Changing a nanobody against a Parapedobacter ketosteroid isomerase homolog

The target was a ketosteroid isomerase homolog from Parapedobacter, possibly a single domain of it: MKTFYSLITLVGLVACNPQGQEGASTIERTVEAFRQALVDADTAALERLTAASLSYGHSSGIVESKEEFIRTLATGASNFLSIRLSDQQITTSGDVAIVRHQLEAETADAGKDPATIRLQVMTVWQRADGQWKLLARQAVR

The starting binder was a nanobody, numbered here sequentially along its chain: EVQLVESGGGVVQPGGSLRLSCVASRIILSNGLMAWYRQTPGNQRDWLATINSRGSTAYADSVKGRFTVSRDNAKNTVYLQMNSLRPEDTALYYCRDVSDNYWGQGTLVTVSS

Predicted complex (target, then binder):
Amino acid sequence: MKTFYSLITLVGLVACNPQGQEGASTIERTVEAFRQALVDADTAALERLTAASLSYGHSSGIVESKEEFIRTLATGASNFLSIRLSDQQITTSGDVAIVRHQLEAETADAGKDPATIRLQVMTVWQRADGQWKLLARQAVR
Amino acid sequence: EVQLVESGGGVVQPGGSLRLSCVASRIILSNGLMAWYRQTPGNQRDWLATINSRGSTAYADSVKGRFTVSRDNAKNTVYLQMNSLRPEDTALYYCRDVSDNYWGQGTLVTVSS
């Protein structure tokens, strides 16, 4: 008679397929998109990837709102020539993800010497409507 | 030991052009963040331009549009093309490996009116 197992789908695998969730990105893809947006100073992407209530903490102790964060990238006051992320660890709890990684970057901020920097970074992401948005970031040396 | 050697400095009239070279020994510049600086007597070194291993660049406002940094990784060399030179561009010009904090000895550029 007919095969009744043919559609015990790998729906779980397909549902986890980033391509099958084009309107919904994985946290890994979202983190990479954010890294690239920082390097490109892509303010449209940064707007989409950040929450309205963003709290963006620098290793200096300065904390920026979303508007301040976007402005510093748009003006070149913060300028990343490259960013490399390593040792990434992701913890997910419901619609919240905590992502930790080491960040190495080459910077050429307006009015400052170019530098290479190494930071330990924690980011907190919140998912709404299938999209992860950066809620908080803190870096330390 | 690591050496960065600048060359191409000289005397030029205002409006002229020069191309500086920075050749490295015992390090591979293709992996590093490189920069050009200049210094006048009694002042700190001023950053001018930066180039990373993939060719991304940044410039100080004072030289943007007039100076161009580039690299030739096959020759382990970084260049600074300086156009529309002015008397205030007269300085000792340094190449720096930002990643490992090595400096060259400098090459003198004099723009005489």
């Amino acid at each position: 008679m007919k095969t009744f197992y043919s559609l015990i789908t790998l729906v779980g695998l397909v549902a986890c397929n980033p391509q099958g969730q084009e309107g919904a990105s994985t946290i890994e893809r979202t983190v990479e998109a954010f890294r690239q947006a920082l390097v490109d100073a892509d303010t449209a992407a940064l707007e989409r990837l950040t929450a309205a209530s963003l709290s963006y903490g620098h290793s200096s102790g300065i904390v920026e709102s979303k508007e301040e964060f976007i402005r510093t990238l748009a003006t070149g006051a913060s300028n990343f020539l490259s960013i490399r992320l390593s040792d990434q660890q992701i913890t997910t709890s419901g619609d919240v993800a905590i992502v930790r990684h080491q960040l190495e970057a080459e910077t050429a901020d307006a009015g400052k010497d170019p530098a290479t920097i190494r930071l330990q970074v924690m980011t907190v992401w919140q998912r709404a409507d299938g999209q992860w948005k950066l809620l908080a970031r803190q870096a330390v040396r | 030991e690591v050496q960065l050697v600048e060359s191409g400095g000289g005397v030029v009239q205002p409006g002229g052009s020069l191309r500086l070279s920075c050749v490295a020994s015992r390090i591979i510049l293709s992996n590093g963040l490189m920069a050009w600086y200049r210094q006048t007597p009694g002042n700190q070194r001023d950053w001018l331009a930066t180039i990373n291993s993939r060719g991304s660049t940044a410039y100080a406002d004072s030289v943007k549009g007039r100076f161009t940094v580039s690299r030739d990784n096959a020759k382990n060399t970084v260049y600074l093309q300086m156009n529309s030179l002015r008397p205030e561009d007269t300085a000792l010009y340094y190449c720096r490996d930002v990643s490992d904090n090595y400096w060259g000895q400098g090459t003198l550029v004099t723009v005489s009116s």

The site spanned a helical stretch of the target around V39 and D40, strand residues including L81, E106, A115 and T116, and a loop carrying P114. At the outset, the binder's W47, T50 and V98 rested against P114, its L33 against E106 and its S56 against L81, while its N52 hydrogen-bonded to E106 and the L81 backbone.

Every structure and outcome here is a computer prediction, not a measurement. Each round was compared with the parent sequence, meaning the best design up to that point.

We began with L33Y, in CDR1. By the model's reckoning, this variant was a far weaker binder than the parent sequence. The leucine had lain against the target's E106, but with tyrosine the nanobody could not be placed reliably. The larger, hydroxyl-bearing side chain may not have fitted.

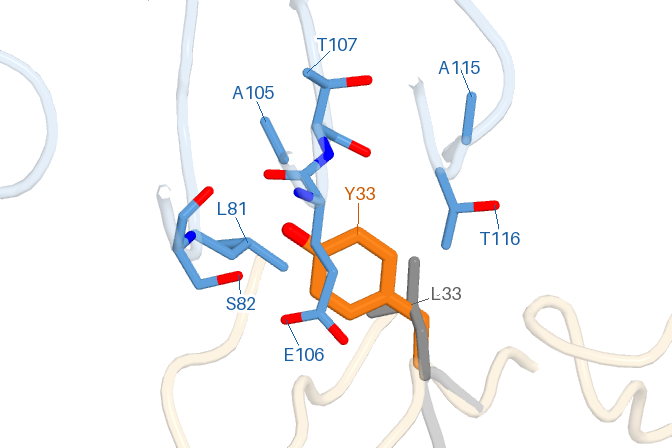
L33Y laid onto the parent's pose near target L81, E106 and T116, with the old side chain gray, the new one orange and target residues blue. In every panel, a dashed line is a polar contact in that particular model; the discussion ignores those that don't recur across predictions.

V98Q, in CDR3, left the predicted hold on the target much looser. Valine had met the target's P114, and the glutamine variant gave no dependable pose. A long polar side chain was plausibly a poor partner for proline's nonpolar ring.

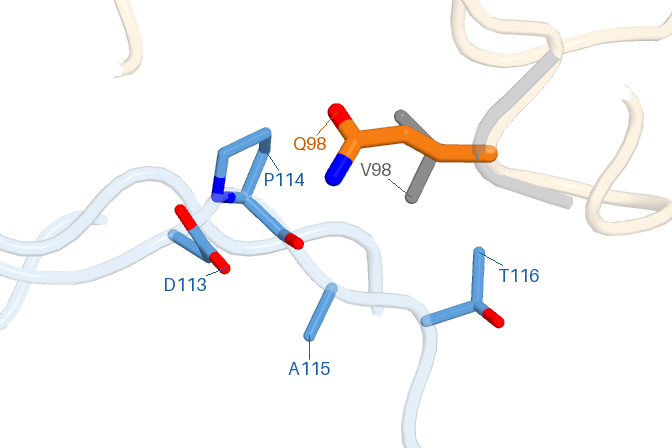
V98Q laid onto the parent's pose beside target P114, A115 and T116.

Following L33I/A35D/V98A, the target was expected to be bound far worse. The binder's L33 had touched E106, V98 had touched P114, and A35 had just grazed that proline. No trustworthy complex emerged, so the blame could not be apportioned.

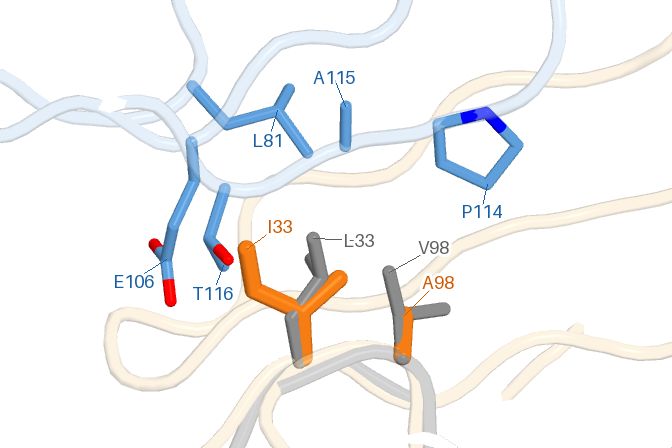
L33I and V98A laid onto the parent's pose near target L81, E106 and P114.

The T57I variant, changed in CDR2, was a weaker predicted binder than the parent sequence. Threonine had only brushed the target's L81, yet with isoleucine the pose became uncertain. So marginal a contact did not explain the result.

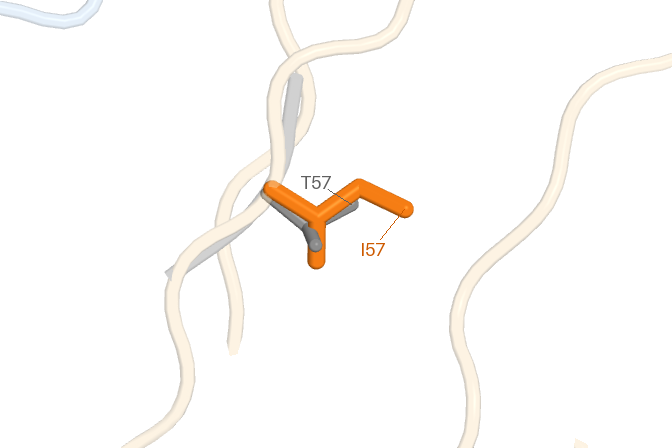
T57I, with no target residue close enough to be drawn.

Grafting L33F/G55D onto the parent sequence greatly improved its modelled grip, and both changes were carried forward. Where leucine had reached only E106, phenylalanine lay against the target's L81, E106, P114, A115 and T116. Position 55, in CDR2, made no lasting contact before or after. A broad nonpolar ring bridging the strands and loop was the likelier cause, though the changes were not tested apart.

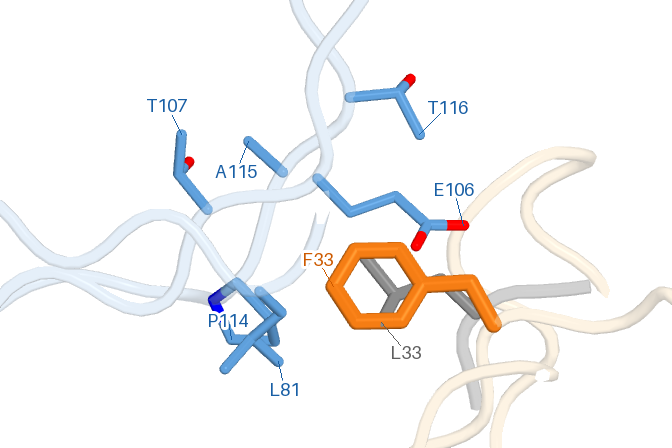
L33F among target L81, E106, P114, A115 and T116.

The model judged the next variant, A35V in CDR1, a weaker binder than the new parent. Valine pressed on the target's P114 where alanine had skimmed it, and the binder's W47 gained a hydrogen bond to the K112 backbone. But T50 lost P114, and N52 lost its bond to the L81 backbone. The extra bulk seemed to have shifted the whole fit.

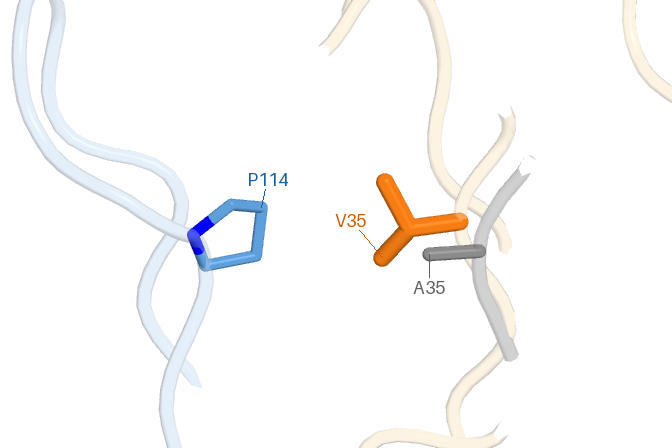
A35V beside target P114.

S56R, in CDR2, tightened the predicted hold and joined the parent sequence. Serine had touched only the target's L81. Arginine kept that contact and reached the helix, lying against V39, hydrogen-bonding to its backbone and forming a salt bridge with D40. Its long stem and positive tip evidently suited nonpolar residues with an acid beside them.

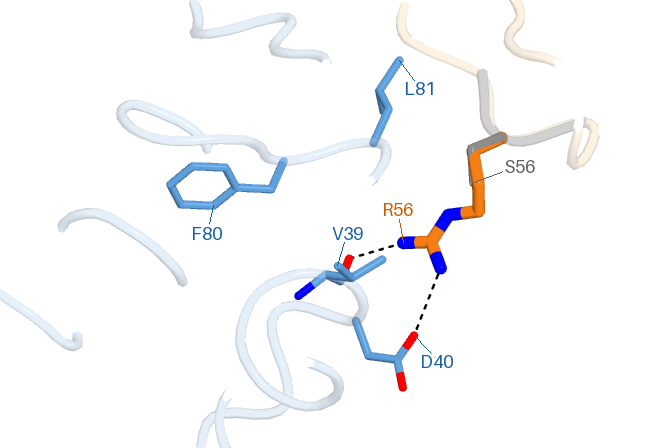
S56R with target V39, D40, F80 and L81.

After V98S, the target was predicted to be bound much worse. Valine by then rested on both P114 and A115 of the target, and serine yielded no reliable pose. With a small polar residue faring as badly as a long one, the lost nonpolar contact was a reasonable explanation.

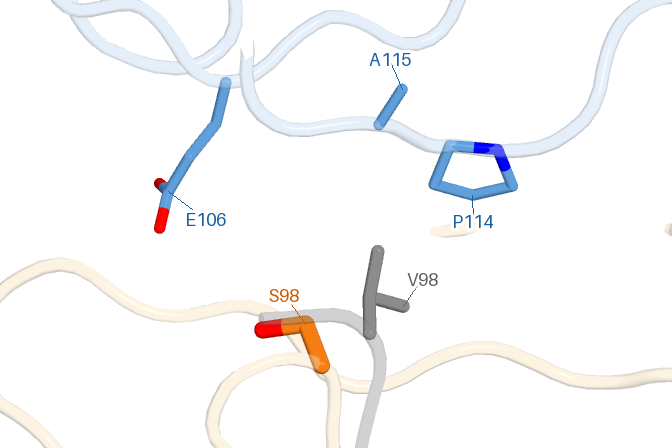
V98S near target E106, P114 and A115.

The F33M/A58Q variant was a far weaker computed binder than the parent, with no convincing placement. Flexible methionine may have been a poor substitute for the ring between the target's L81 and P114. However, A58 in CDR2 had lightly touched N79, L81 and A108, so the glutamine could also have interfered.

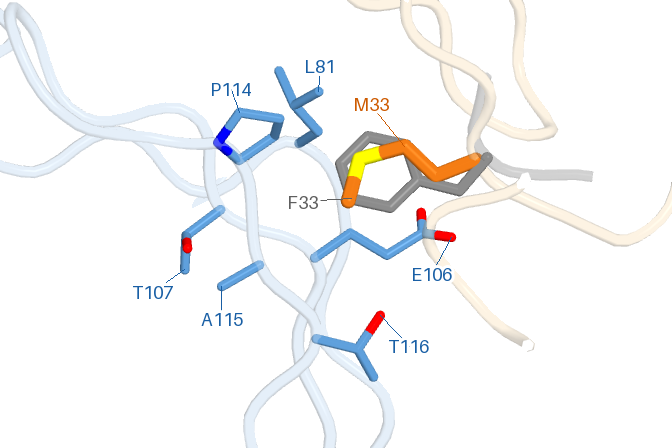
F33M near target L81, E106, P114 and T116.

Adding F33N/S99L sharply loosened the predicted grip, and again the pose was unresolved. A small amide replaced the ring, while leucine replaced a CDR3 serine that had scarcely reached the target's T116. Losing the ring's broad contact was the more obvious suspect, but neither change was isolated.

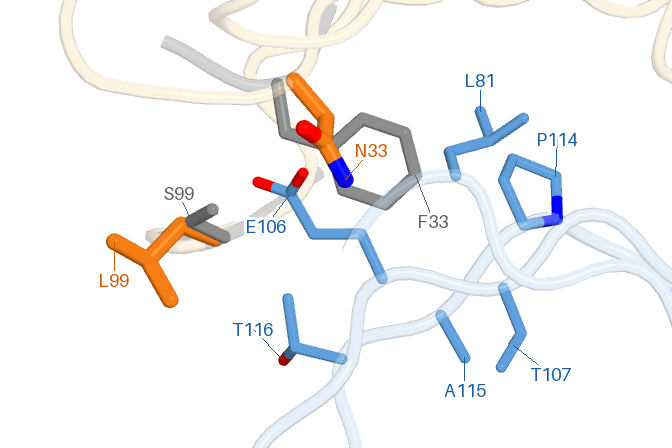
F33N and S99L laid onto the parent's pose near target L81, E106, P114 and T116.

By the model's estimate, L29I/G32A/S99R made a stronger binder, and this variant became the parent sequence. Positions 29 and 32, in CDR1, had no persistent target contact in either form. R99 turned serine's faint touch on T116 into a firm one and formed a salt bridge with the target's E106. That charge pairing probably helped, although the CDR1 changes might have contributed by shaping their loop.

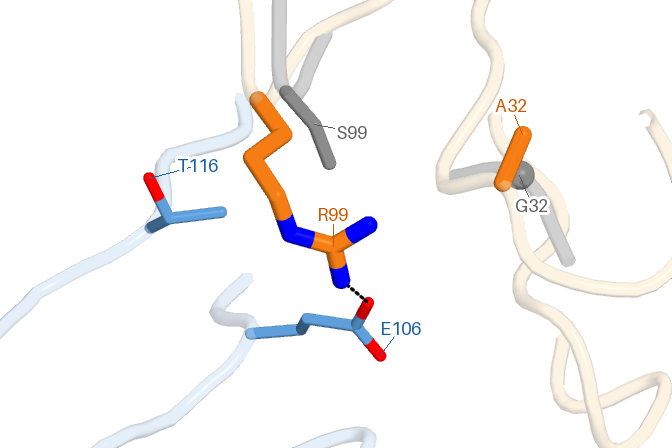
S99R and G32A, with target E106 and T116.

N31T left the predicted hold about as it was, and was not kept. Neither asparagine nor threonine at this CDR1 position engaged the target steadily, so there was apparently little to gain or lose.

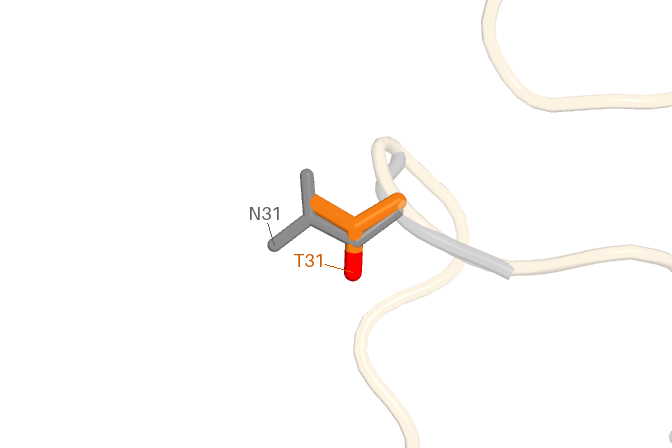
N31T, with no target residue near enough to appear.

With F33L/V98L, the target was expected to be bound far worse than by the parent, and no credible pose was found. Both original residues had touched the target's P114 and A115. The replacements were still nonpolar, which suggested that shape mattered as well as hydrophobicity at one position or both.

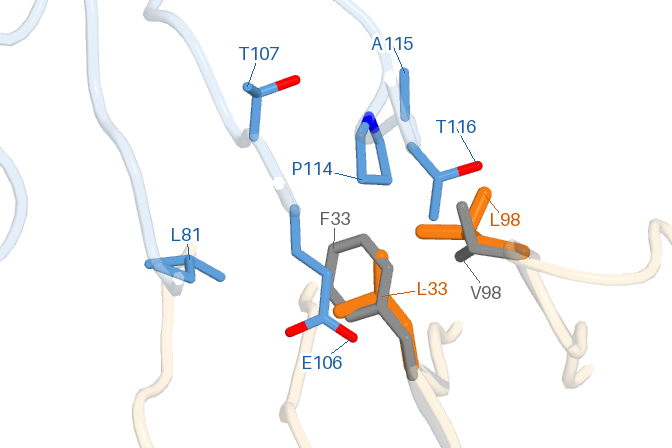
F33L and V98L laid onto the parent's pose near target L81, E106, P114 and A115.

The A35S/R56Y/R99G variant was a much weaker predicted binder. S35 grazed the target's P114 as alanine had. Y56 lay against V39 and L81 but lacked the backbone hydrogen bond and the D40 salt bridge, while G99 gave up the E106 salt bridge and hardly met T116. Losing both charge pairs probably accounted for much of the drop.

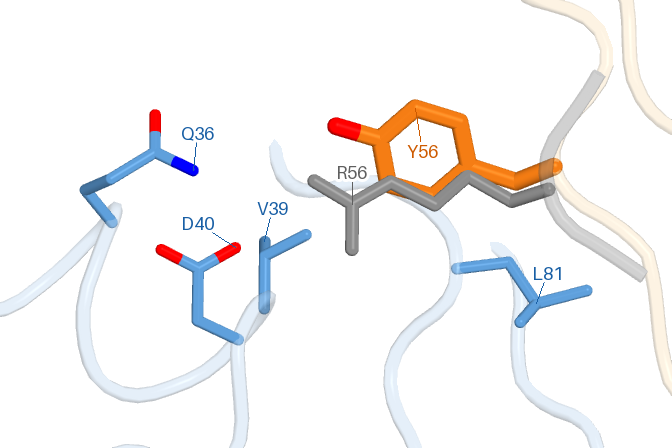
R56Y beside target Q36, V39, D40 and L81.

Putting F33Y/V98T into the parent greatly loosened its modelled grip and left the pose in doubt. Each change brought a hydroxyl into a side chain that had met the target's P114 and A115. Burying a hydroxyl without a partner is costly, which would also fit the earlier tyrosine at 33 and serine at 98, though here the effects could not be separated.

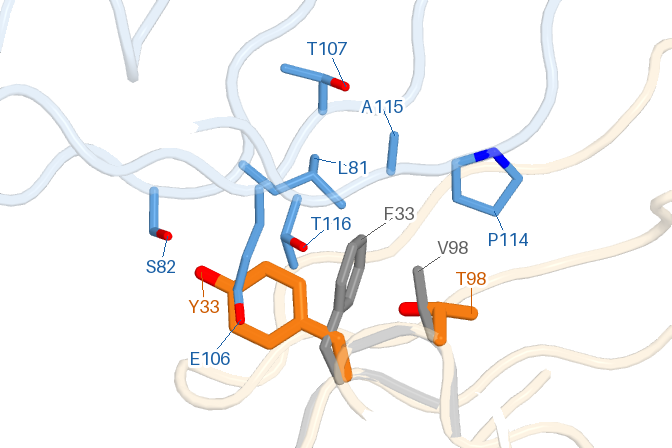
F33Y and V98T laid onto the parent's pose near target L81, E106, P114 and A115.

As the model saw it, N52H in CDR2 made a far weaker binder. Histidine still hydrogen-bonded to the target's E106 and touched both it and L81, but lost asparagine's bond to the L81 backbone. Elsewhere, the binder's R56 gained a bond to the F80 backbone but lost its D40 salt bridge, F33 lost A115, and T50 lost P114. The bulkier ring appeared to have nudged the interface out of register.

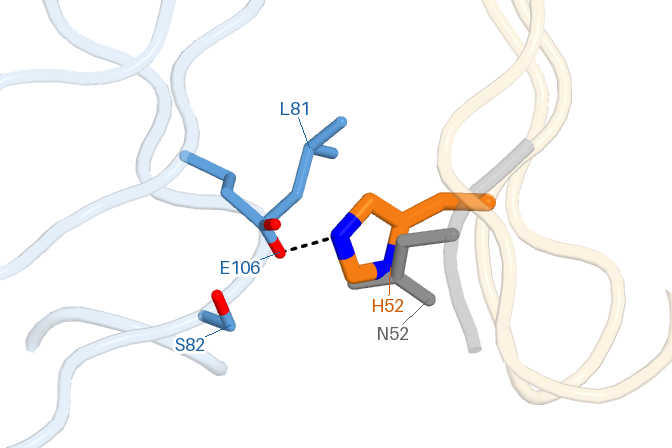
N52H with target L81, S82 and E106.

F33I left the computed hold much looser, with no dependable pose. Made alone, this change showed how much the prediction relied on phenylalanine. Isoleucine is just as nonpolar, but its shorter, branched shape presumably could not span the target from L81 to P114 and T116.

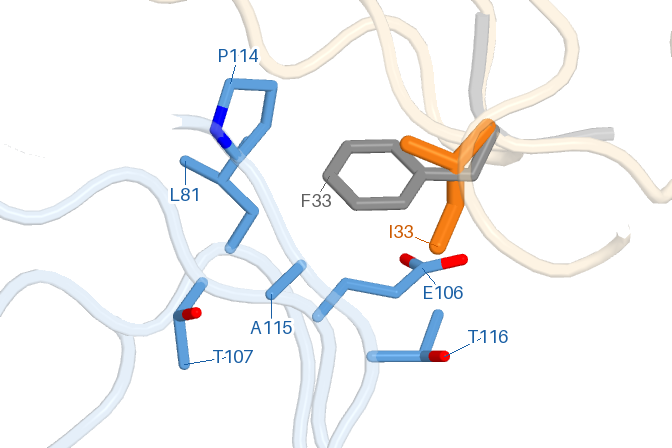
F33I laid onto the parent's pose near target L81, E106, P114 and T116.

Following S30G/F33L/R56V, the target was predicted to be bound worse than by the parent. Position 30, in CDR1, had no stable contact either way. L33 retained only the target's E106, and V56 retained L81 without reaching V39 or D40. Either loss could have contributed. A pose survived with leucine at 33, hinting that V98L had added to the earlier trouble with F33L/V98L.

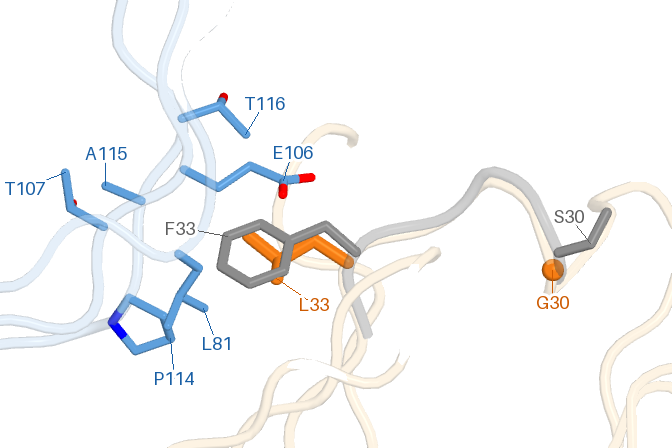
F33L and S30G, with target L81, E106, P114 and T116.

The best design overall was therefore the one from round eleven, carrying L29I/G32A/L33F/G55D/S56R/S99R. Its interface was confidently modelled, and its predicted binding was far better than that of the starting nanobody.

Its sequence was: EVQLVESGGGVVQPGGSLRLSCVASRIIISNAFMAWYRQTPGNQRDWLATINSRDRTAYADSVKGRFTVSRDNAKNTVYLQMNSLRPEDTALYYCRDVRDNYWGQGTLVTVSS

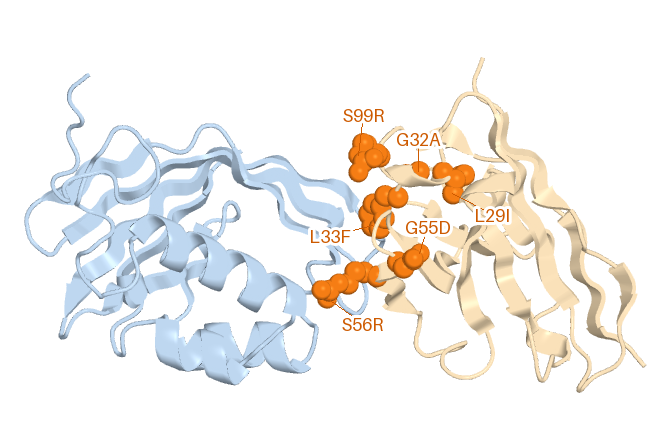
The whole final complex, with the target pale blue, the binder pale orange and the side chains that differ from the start as orange spheres.

So what did this target want from a binder? The predictions favored phenylalanine at binder position 33, spread across the target's L81, E106, P114, A115 and T116. They favored compact, nonpolar side chains near P114, namely valine at 98 and alanine at 35, alongside W47 and T50. They favored asparagine at 52, bonded to E106 and the L81 backbone, and arginines paired with the target's acids: R56 with D40 and, less clearly isolated, R99 with E106.

The predictions argued against tyrosine or non-aromatic residues at 33, polar residues at 98, added bulk at 35 or 52, isoleucine at 57, and giving up the salt bridges. The binder's R54 still sat close to the target's R35, a meeting of like charges that no round examined.